# Designing a minibinder against the antiterminator LoaP

Target, LoaP from Atopobiaceae: MRMWYVIQVTRGREEAMAELIGRAVPSEMLSECFYPRYETELKVRGTWVRCAKPLFPGYLVVVTDDPVGVSDELRRLPEFARVLTMGEKPVPLAAEEVELIGGFTHPGERVVPMSRAVKQGERVVIVDGPLVGHEGLIREVNRRKSTAYLEVDLCGRKVSTRVGLAVLAEPSAMESRAARLRVRAVAK

Starting minibinder: NEILERMSRAYDAFMEAHGLYEEAMENGDGDDDDNYFTLEEFKEIQRKKNILMKELIELRLEALQ

In silico complex, binder last:
């Protein structure tokens, strides 16, 4: 059964290393090697540009049933890359972590899309996108940067990360209703 | 050997281009938010980084044979 494992690389090397590993490791040994990204917007000389940034800087995900074999292949590469272990044993991502990343993204394009929120009084309520149902992960929202700051577990470590979050200035009637329903559902 | 020297030069060139790309991405996250690069400069930085990355990867794959 193929599981998801984490490969540590040097920060900034995610794109190059994901491609190198995907091409250098025998294809029957892995289904995918990717680095999750999140969609964001960047202001360049007054123009908003859509782009994507690493979700977990310094880390890749590999899908394999042979993490030891992958680890052996990584030792042949001319650059630092290693499968994360607990002691000597490769540690797969927990089912919750796989569900989070896999539910947010698709094979071939591992980019978490922006979620959408509406302001309900002083509260910011998620009404659409991958953050629906994951509000407990959110630690801070920066409306000016359209960013939600999350704390997630990754291989037994708490990791701070960011995802895109647009707070709608003019929500539709459907979006406003969804926000009101979600506020009532969160009675705690 | 010769391929190791080529890889070293390709790595240095890529790291320089990547550093500039990271700077451009980070400056777009600032307050009132004008990146000091123009949009055309930003696109060129991204293009150059991608080309240098592909060149480095091809050299590394060649060296593994």
């Amino acid at each position: 059964m193929r599981m998801w494992y984490v490969i540590q690389v040097t920060r900034g090397r995610e794109e190059a290393m994901a491609e190198l590993i995907g091409r250098a490791v025998p294809s029957e040994m892995l289904s995918e090697c990717f680095y999750p990204r999140y969609e964001t917007e960047l202001k360049v000389r007054g123009t908003w540009v859509r782009c994507a940034k690493p979700l977990f800087p310094g880390y890749l995900v590999v899908v394999t049933d042979d993490p030891v074999g992958v680890s052996d292949e990584l030792r042949r590469l001319p650059e630092f890359a290693r499968v994360l272990t607990m002691g000597e044993k490769p540690v797969p991502l927990a089912a919750e972590e796989v569900e989070l990343i896999g539910g947010f993204t698709h094979p071939g394009e591992r980019v978490v899309p922006m979620s959408r929120a509406v302001k309900q009084g002083e509260r910011v309520v998620i009404v659409d996108g991958p953050l629906v149902g994951h509000e407990g992960l959110i630690r801070e929202v920066n409306r000016r940067k359209s960013t939600a700051y999350l704390e997630v577990d990754l291989c037994g470590r708490k990791v701070s990360t960011r995802v895109g979050l647009a707070v709608l200035a003019e929500p539709s009637a459907m979006e406003s209703r969804a926000a009101r329903l979600r506020v009532r559902a969160v009675a705690k | 050997n010769e391929i190791l020297e080529r890889m070293s030069r390709a790595y240095d060139a890529f790291m320089e281009a990547h550093g500039l790309y990271e700077e451009a991405m980070e400056n777009g996250d600032g307050d009132d938010d004008d990146n000091y690069f123009t949009l055309e400069e930003f696109k060129e930085i991204q293009r150059k980084k991608n080309i240098l990355m592909k060149e480095l990867i091809e050299l590394r794959l060649e060296a593994l044979q």

Every structure and binding effect described here is a computed prediction, and nothing has been measured.

## Trial 1: alanine in place of Leu39

Alanine at binder position 39, in the second helix, is predicted to diminish binding. It removes most of a hydrophobic side chain, but neither design docks reliably, so contacts cannot explain the result.

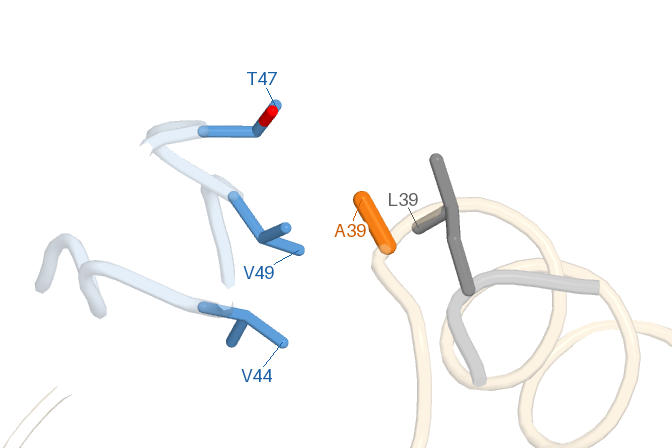
Alanine in place of Leu39 near target Val44, Thr47 and Val49, with the old side chain gray, the new one orange and target residues blue. In every panel, a dashed line is a polar contact in that particular model; the text goes by what most predictions agree on, which may be fewer bonds.

## Trial 2: lysine in place of Tyr11

With lysine in its first helix at position 11, the design is expected to be a weaker binder. A flexible positive charge replaces an aromatic ring, again without a trustworthy structure to interpret.

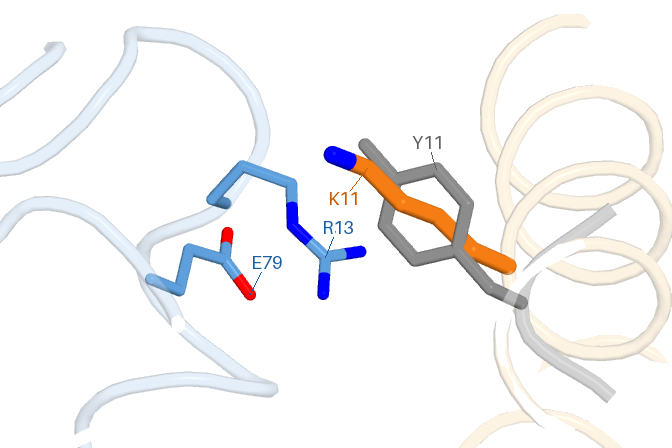
Lysine in place of Tyr11, with target Arg13 and Glu79.

## Trial 3: phenylalanine in place of Asn35

This substitution in the binder's loop is predicted to diminish binding. The docking remains uncertain and offers no explanation. The starting design is still the incumbent, the best so far.

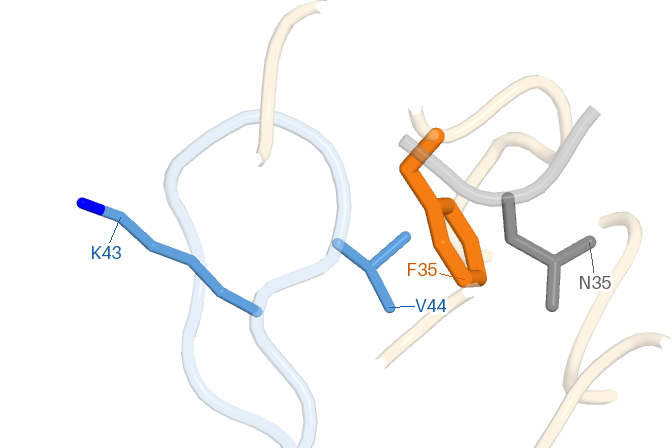
Phenylalanine in place of Asn35, with target Lys43 and Val44.

## Trial 4: phenylalanine in place of Leu56

Phenylalanine here, in the second helix, is predicted to boost binding. The binder now docks convincingly, with the ring against target Ala16 and Glu79. Its broad face probably covers this surface better than leucine can. This design becomes the incumbent.

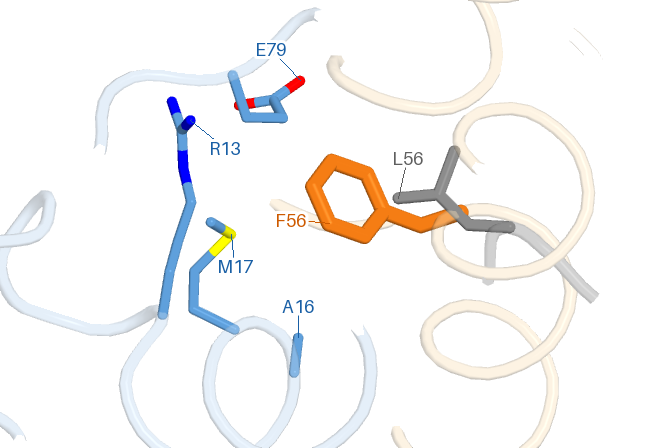
Phenylalanine in place of Leu56, with target Arg13, Ala16, Met17 and Glu79.

## Trial 5: proline in place of Glu26

The proline variant is expected to be a much weaker binder. Glu26, at the start of the binder's loop, forms a salt bridge with target Lys53. Proline removes the charge and restricts the backbone, and either could explain why reliable docking is lost.

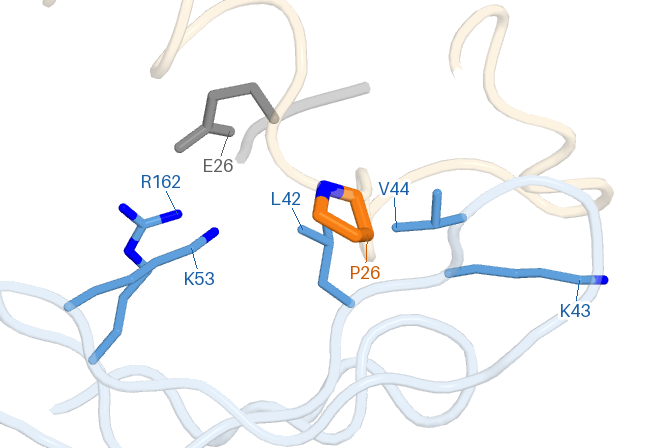
Proline in place of Glu26, overlaid on the earlier pose near target Leu42, Lys43, Val44, Lys53 and Arg162.

## Trial 6: glutamine in place of His18

Glutamine at this first-helix position is predicted to boost binding, and it is carried forward. Both side chains rest against target Gly12 and hydrogen-bond to its backbone. Flexible glutamine may make that bond more comfortably, though the contacts show no difference.

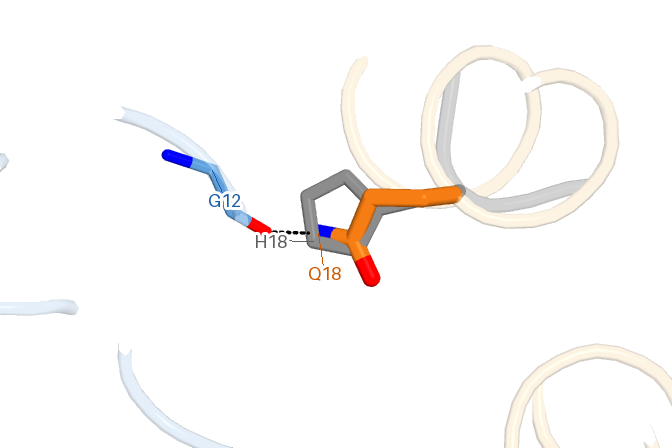
Glutamine in place of His18, with target Gly12.

## Trial 7: tryptophan in place of Phe37

Tryptophan in the binder's loop leaves predicted binding essentially unchanged. Either ring only grazes target Val44 and Arg45, so the extra bulk seems to have little to engage. The incumbent keeps Phe37.

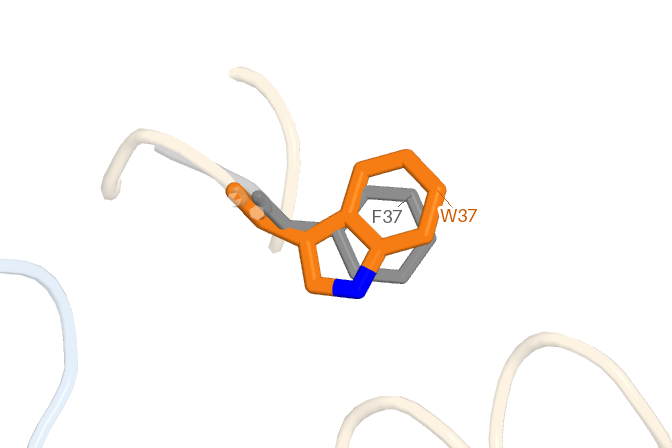
Tryptophan in place of Phe37, with no target residue close enough to draw.

## Trial 8: glutamate in place of Met25

This substitution at the end of the first helix is predicted to diminish binding. Methionine nestles against target Leu42, Cys51 and Lys53, whereas glutamate meets Trp48 in a shifted pose. Binder Met7, Met15 and Gln18 also lose their packing. A charge probably suits methionine's largely nonpolar patch poorly.

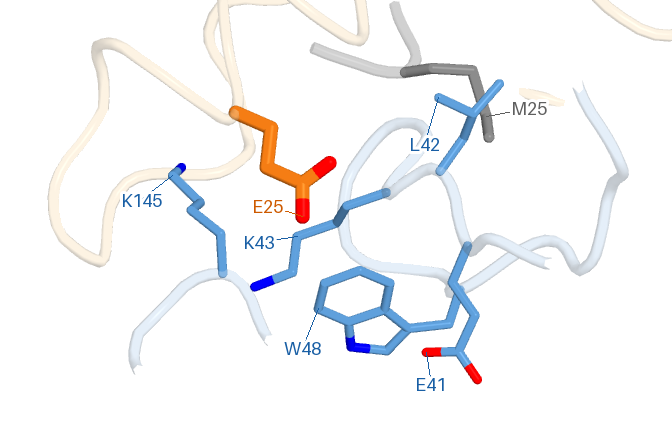
Glutamate in place of Met25, with the old binder overlaid on the new pose near target Glu41, Leu42, Lys43, Trp48 and Lys145.

## Trial 9: leucine in place of Phe56

Restoring leucine is expected to give a weaker binder. Unlike the ring against target Ala16 and Glu79, it holds no lasting contact. Binder Arg60 also approaches the like-charged target Arg13, while binder Met7, Tyr11 and Gln18 lose interactions. The ring appears to steady the surrounding interface.

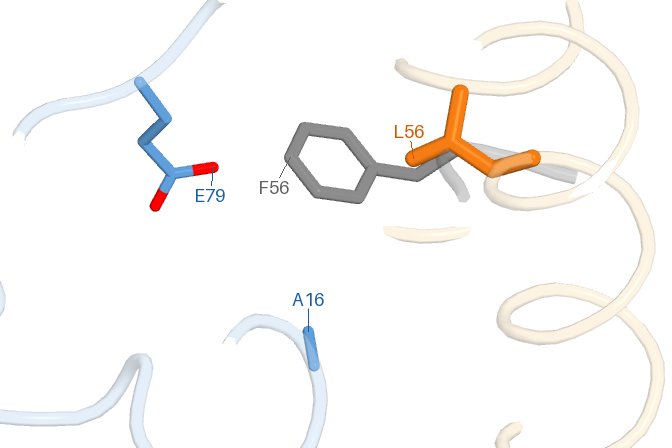
Leucine in place of Phe56, with target Ala16 and Glu79.

## Trial 10: phenylalanine in place of Met25

Phenylalanine at this position is predicted to diminish binding sharply, and the binder no longer docks reliably. Hydrophobicity alone is apparently insufficient: target Leu42, Cys51 and Lys53 may accommodate a slender, flexible methionine but not a rigid ring.

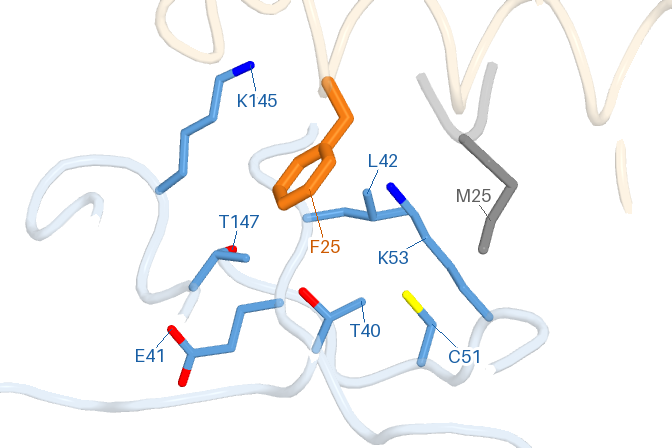
Phenylalanine in place of Met25, overlaid on the earlier pose among target residues including Leu42, Cys51 and Lys53.

## Trial 11: methionine in place of Phe42, glutamate in place of Met53

Together, these second-helix substitutions are expected to make a far weaker binder, with no dependable docking. In the incumbent, Phe42 lies against target Leu42, and Met53 against target Glu15 and Ala16. Repulsion between the new glutamate and Glu15 is plausible, but the lost ring could matter too.

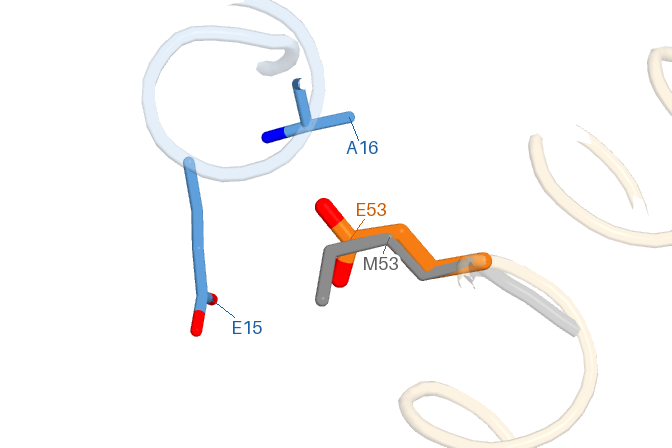
Glutamate in place of Met53, overlaid on the earlier pose near target Glu15 and Ala16.

## Trial 12: arginine in place of Glu22

Reversing this first-helix charge is predicted to diminish binding. Both residues only brush target Gly12, so the cause may be indirect. Binder Gln18 gains a hydrogen bond to target Arg13, but binder Tyr11 loses its hold on that arginine, and Met7 leaves target Pro78.

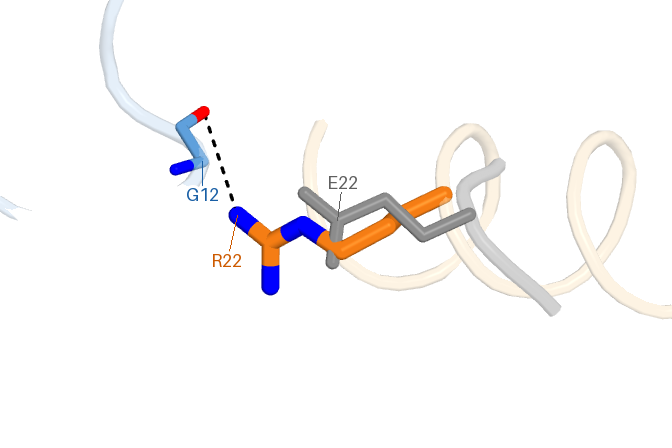
Arginine in place of Glu22, with target Gly12.

## Trial 13: tyrosine in place of Phe56

Tyrosine is expected to make a stronger binder, and this design becomes the incumbent. Where phenylalanine simply leans on target Ala16 and Glu79, tyrosine hydrogen-bonds to Glu79. Its hydroxyl suits a carboxylate, apparently outweighing the loss of binder Met7's contact with target Pro78 and Tyr11's with target Arg13.

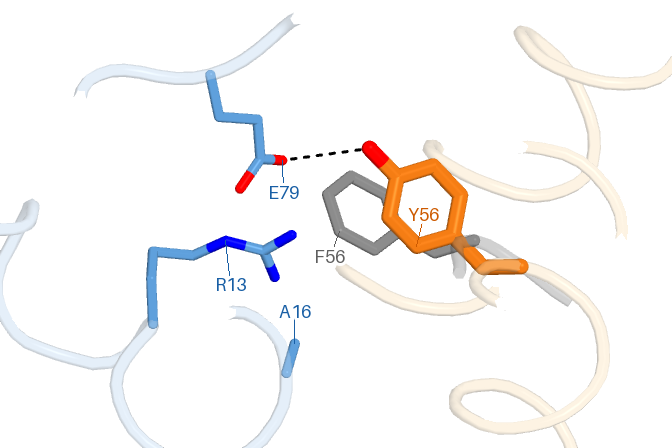
Tyrosine in place of Phe56, with target Arg13, Ala16 and Glu79.

## Trial 14: isoleucine in place of Glu58

This second-helix substitution is predicted to diminish binding, probably because it removes a salt bridge with target Arg23 and makes no stable contact instead. Binder Arg60 gains packing against target Leu20, but the backbone hydrogen bond between binder Gly28 and target Lys43 disappears.

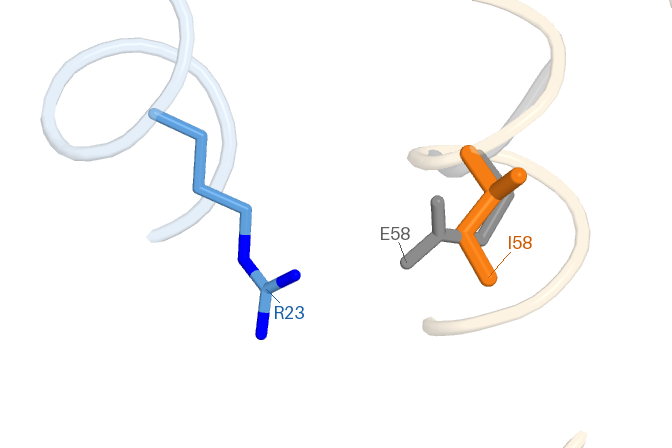
Isoleucine in place of Glu58, with target Arg23.

## Trial 15: aspartate in place of Leu61

Aspartate near the end of the second helix is predicted to diminish binding greatly, leaving the docking uncertain. Leucine sits against target Leu20, Arg23 and Ala24. Despite the arginine, this patch seems to need nonpolar bulk, which a short, charged side chain cannot supply.

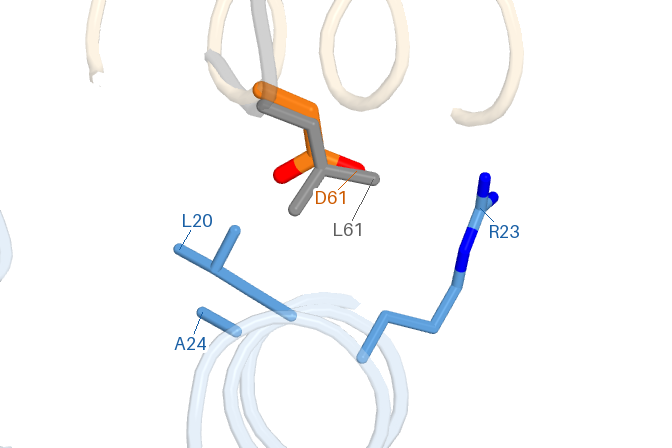
Aspartate in place of Leu61, overlaid on the earlier pose near target Leu20, Arg23 and Ala24.

## Trial 16: tyrosine in place of Phe42, aspartate in place of Glu58

The pair is expected to yield a weaker binder. Tyrosine keeps the ring's contacts with target Leu42 and Val49, aspartate keeps the salt bridge with target Arg23, and binder Asn35 gains a hydrogen bond to the backbone of target Lys43. These contacts neither explain the decline nor single out a substitution.

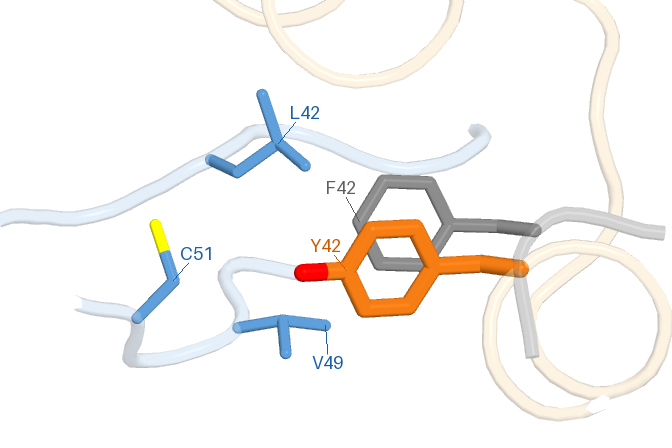
Tyrosine in place of Phe42, with target Leu42, Val49 and Cys51.

## Trial 17: glutamate in place of Met15, arginine in place of Lys49

These substitutions, one in each helix, are together predicted to boost binding, and both enter the incumbent. Arginine preserves lysine's salt bridge with target Glu15. The binder's new glutamate only skims target Arg13, where methionine had packed, though their opposite charges may help.

Elsewhere, binder Tyr11 settles against target Arg13 and Glu79, and Gln18 against target Gly12, while Ile57 leaves target Leu20. Neither substitution can be credited alone.

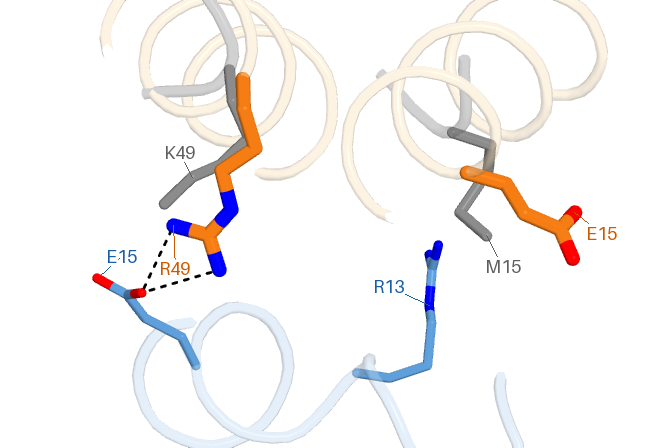
Glutamate in place of Met15 and arginine in place of Lys49, with target Arg13 and Glu15.

## Trial 18: phenylalanine in place of Asp29

With this loop substitution, the design is expected to be a much weaker binder. Aspartate lies at the fringe of target Arg144 and Lys145, whereas the ring settles against target Glu41 and Leu42. Binder Asn35 and Phe42 lose target Val44, and Tyr36 loses its backbone hydrogen bond to target Arg45. The new contact seems to pull the loop out of position.

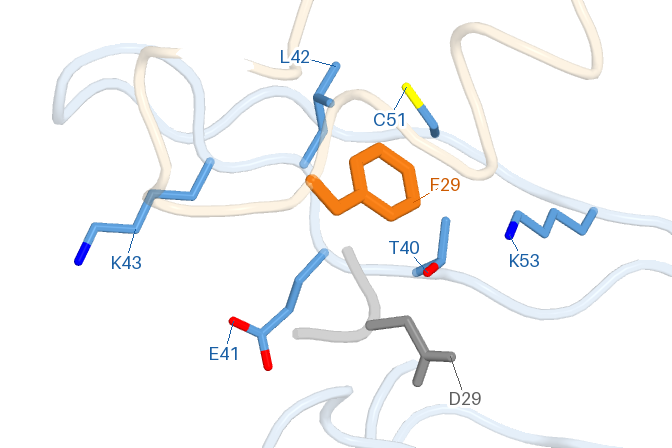
Phenylalanine in place of Asp29, with the old binder overlaid on the new pose near target residues including Glu41, Leu42 and Lys43.

## The final design

The best design overall comes from trial 17: NEILERMSRAYDAFEEAQGLYEEAMENGDGDDDDNYFTLEEFKEIQRKRNILMKEYIELRLEALQ

It differs from the start by Glu15, Gln18, Arg49 and Tyr56, docks convincingly, and is expected to be a far stronger binder.

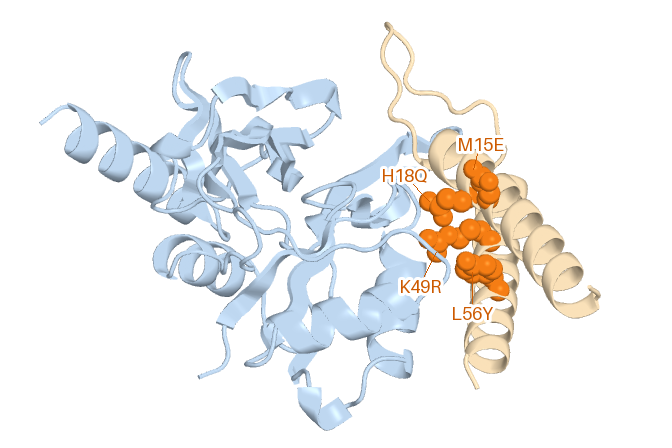
The final complex, with the target pale blue, the binder pale orange and side chains that differ from the start as orange spheres.

## What LoaP wants from a binder

Along the target's helical face, the predictions favor an aromatic at binder position 56, preferably tyrosine to hydrogen-bond with target Glu79. They also favor glutamine at 18 beside target Gly12 and leucine at 61 against target Leu20 and Ala24. Binder Tyr11, Phe14, Met53 and Ile57 add packing, while Arg49 and Glu58 pair with target Glu15 and Arg23. The binder's Glu15 and Arg49 are supported only as a pair.

On the target's strands, the predictions favor flexible, nonpolar methionine at binder position 25. Binder Leu39 and Phe42 cover target Val44, and the backbone at Asn35 and Tyr36 hydrogen-bonds to target Arg45.

The predictions argue against acidic residues at binder positions 25 and 61, phenylalanine at 25 or 29, proline at 26, arginine at 22, and removing the charge at 58.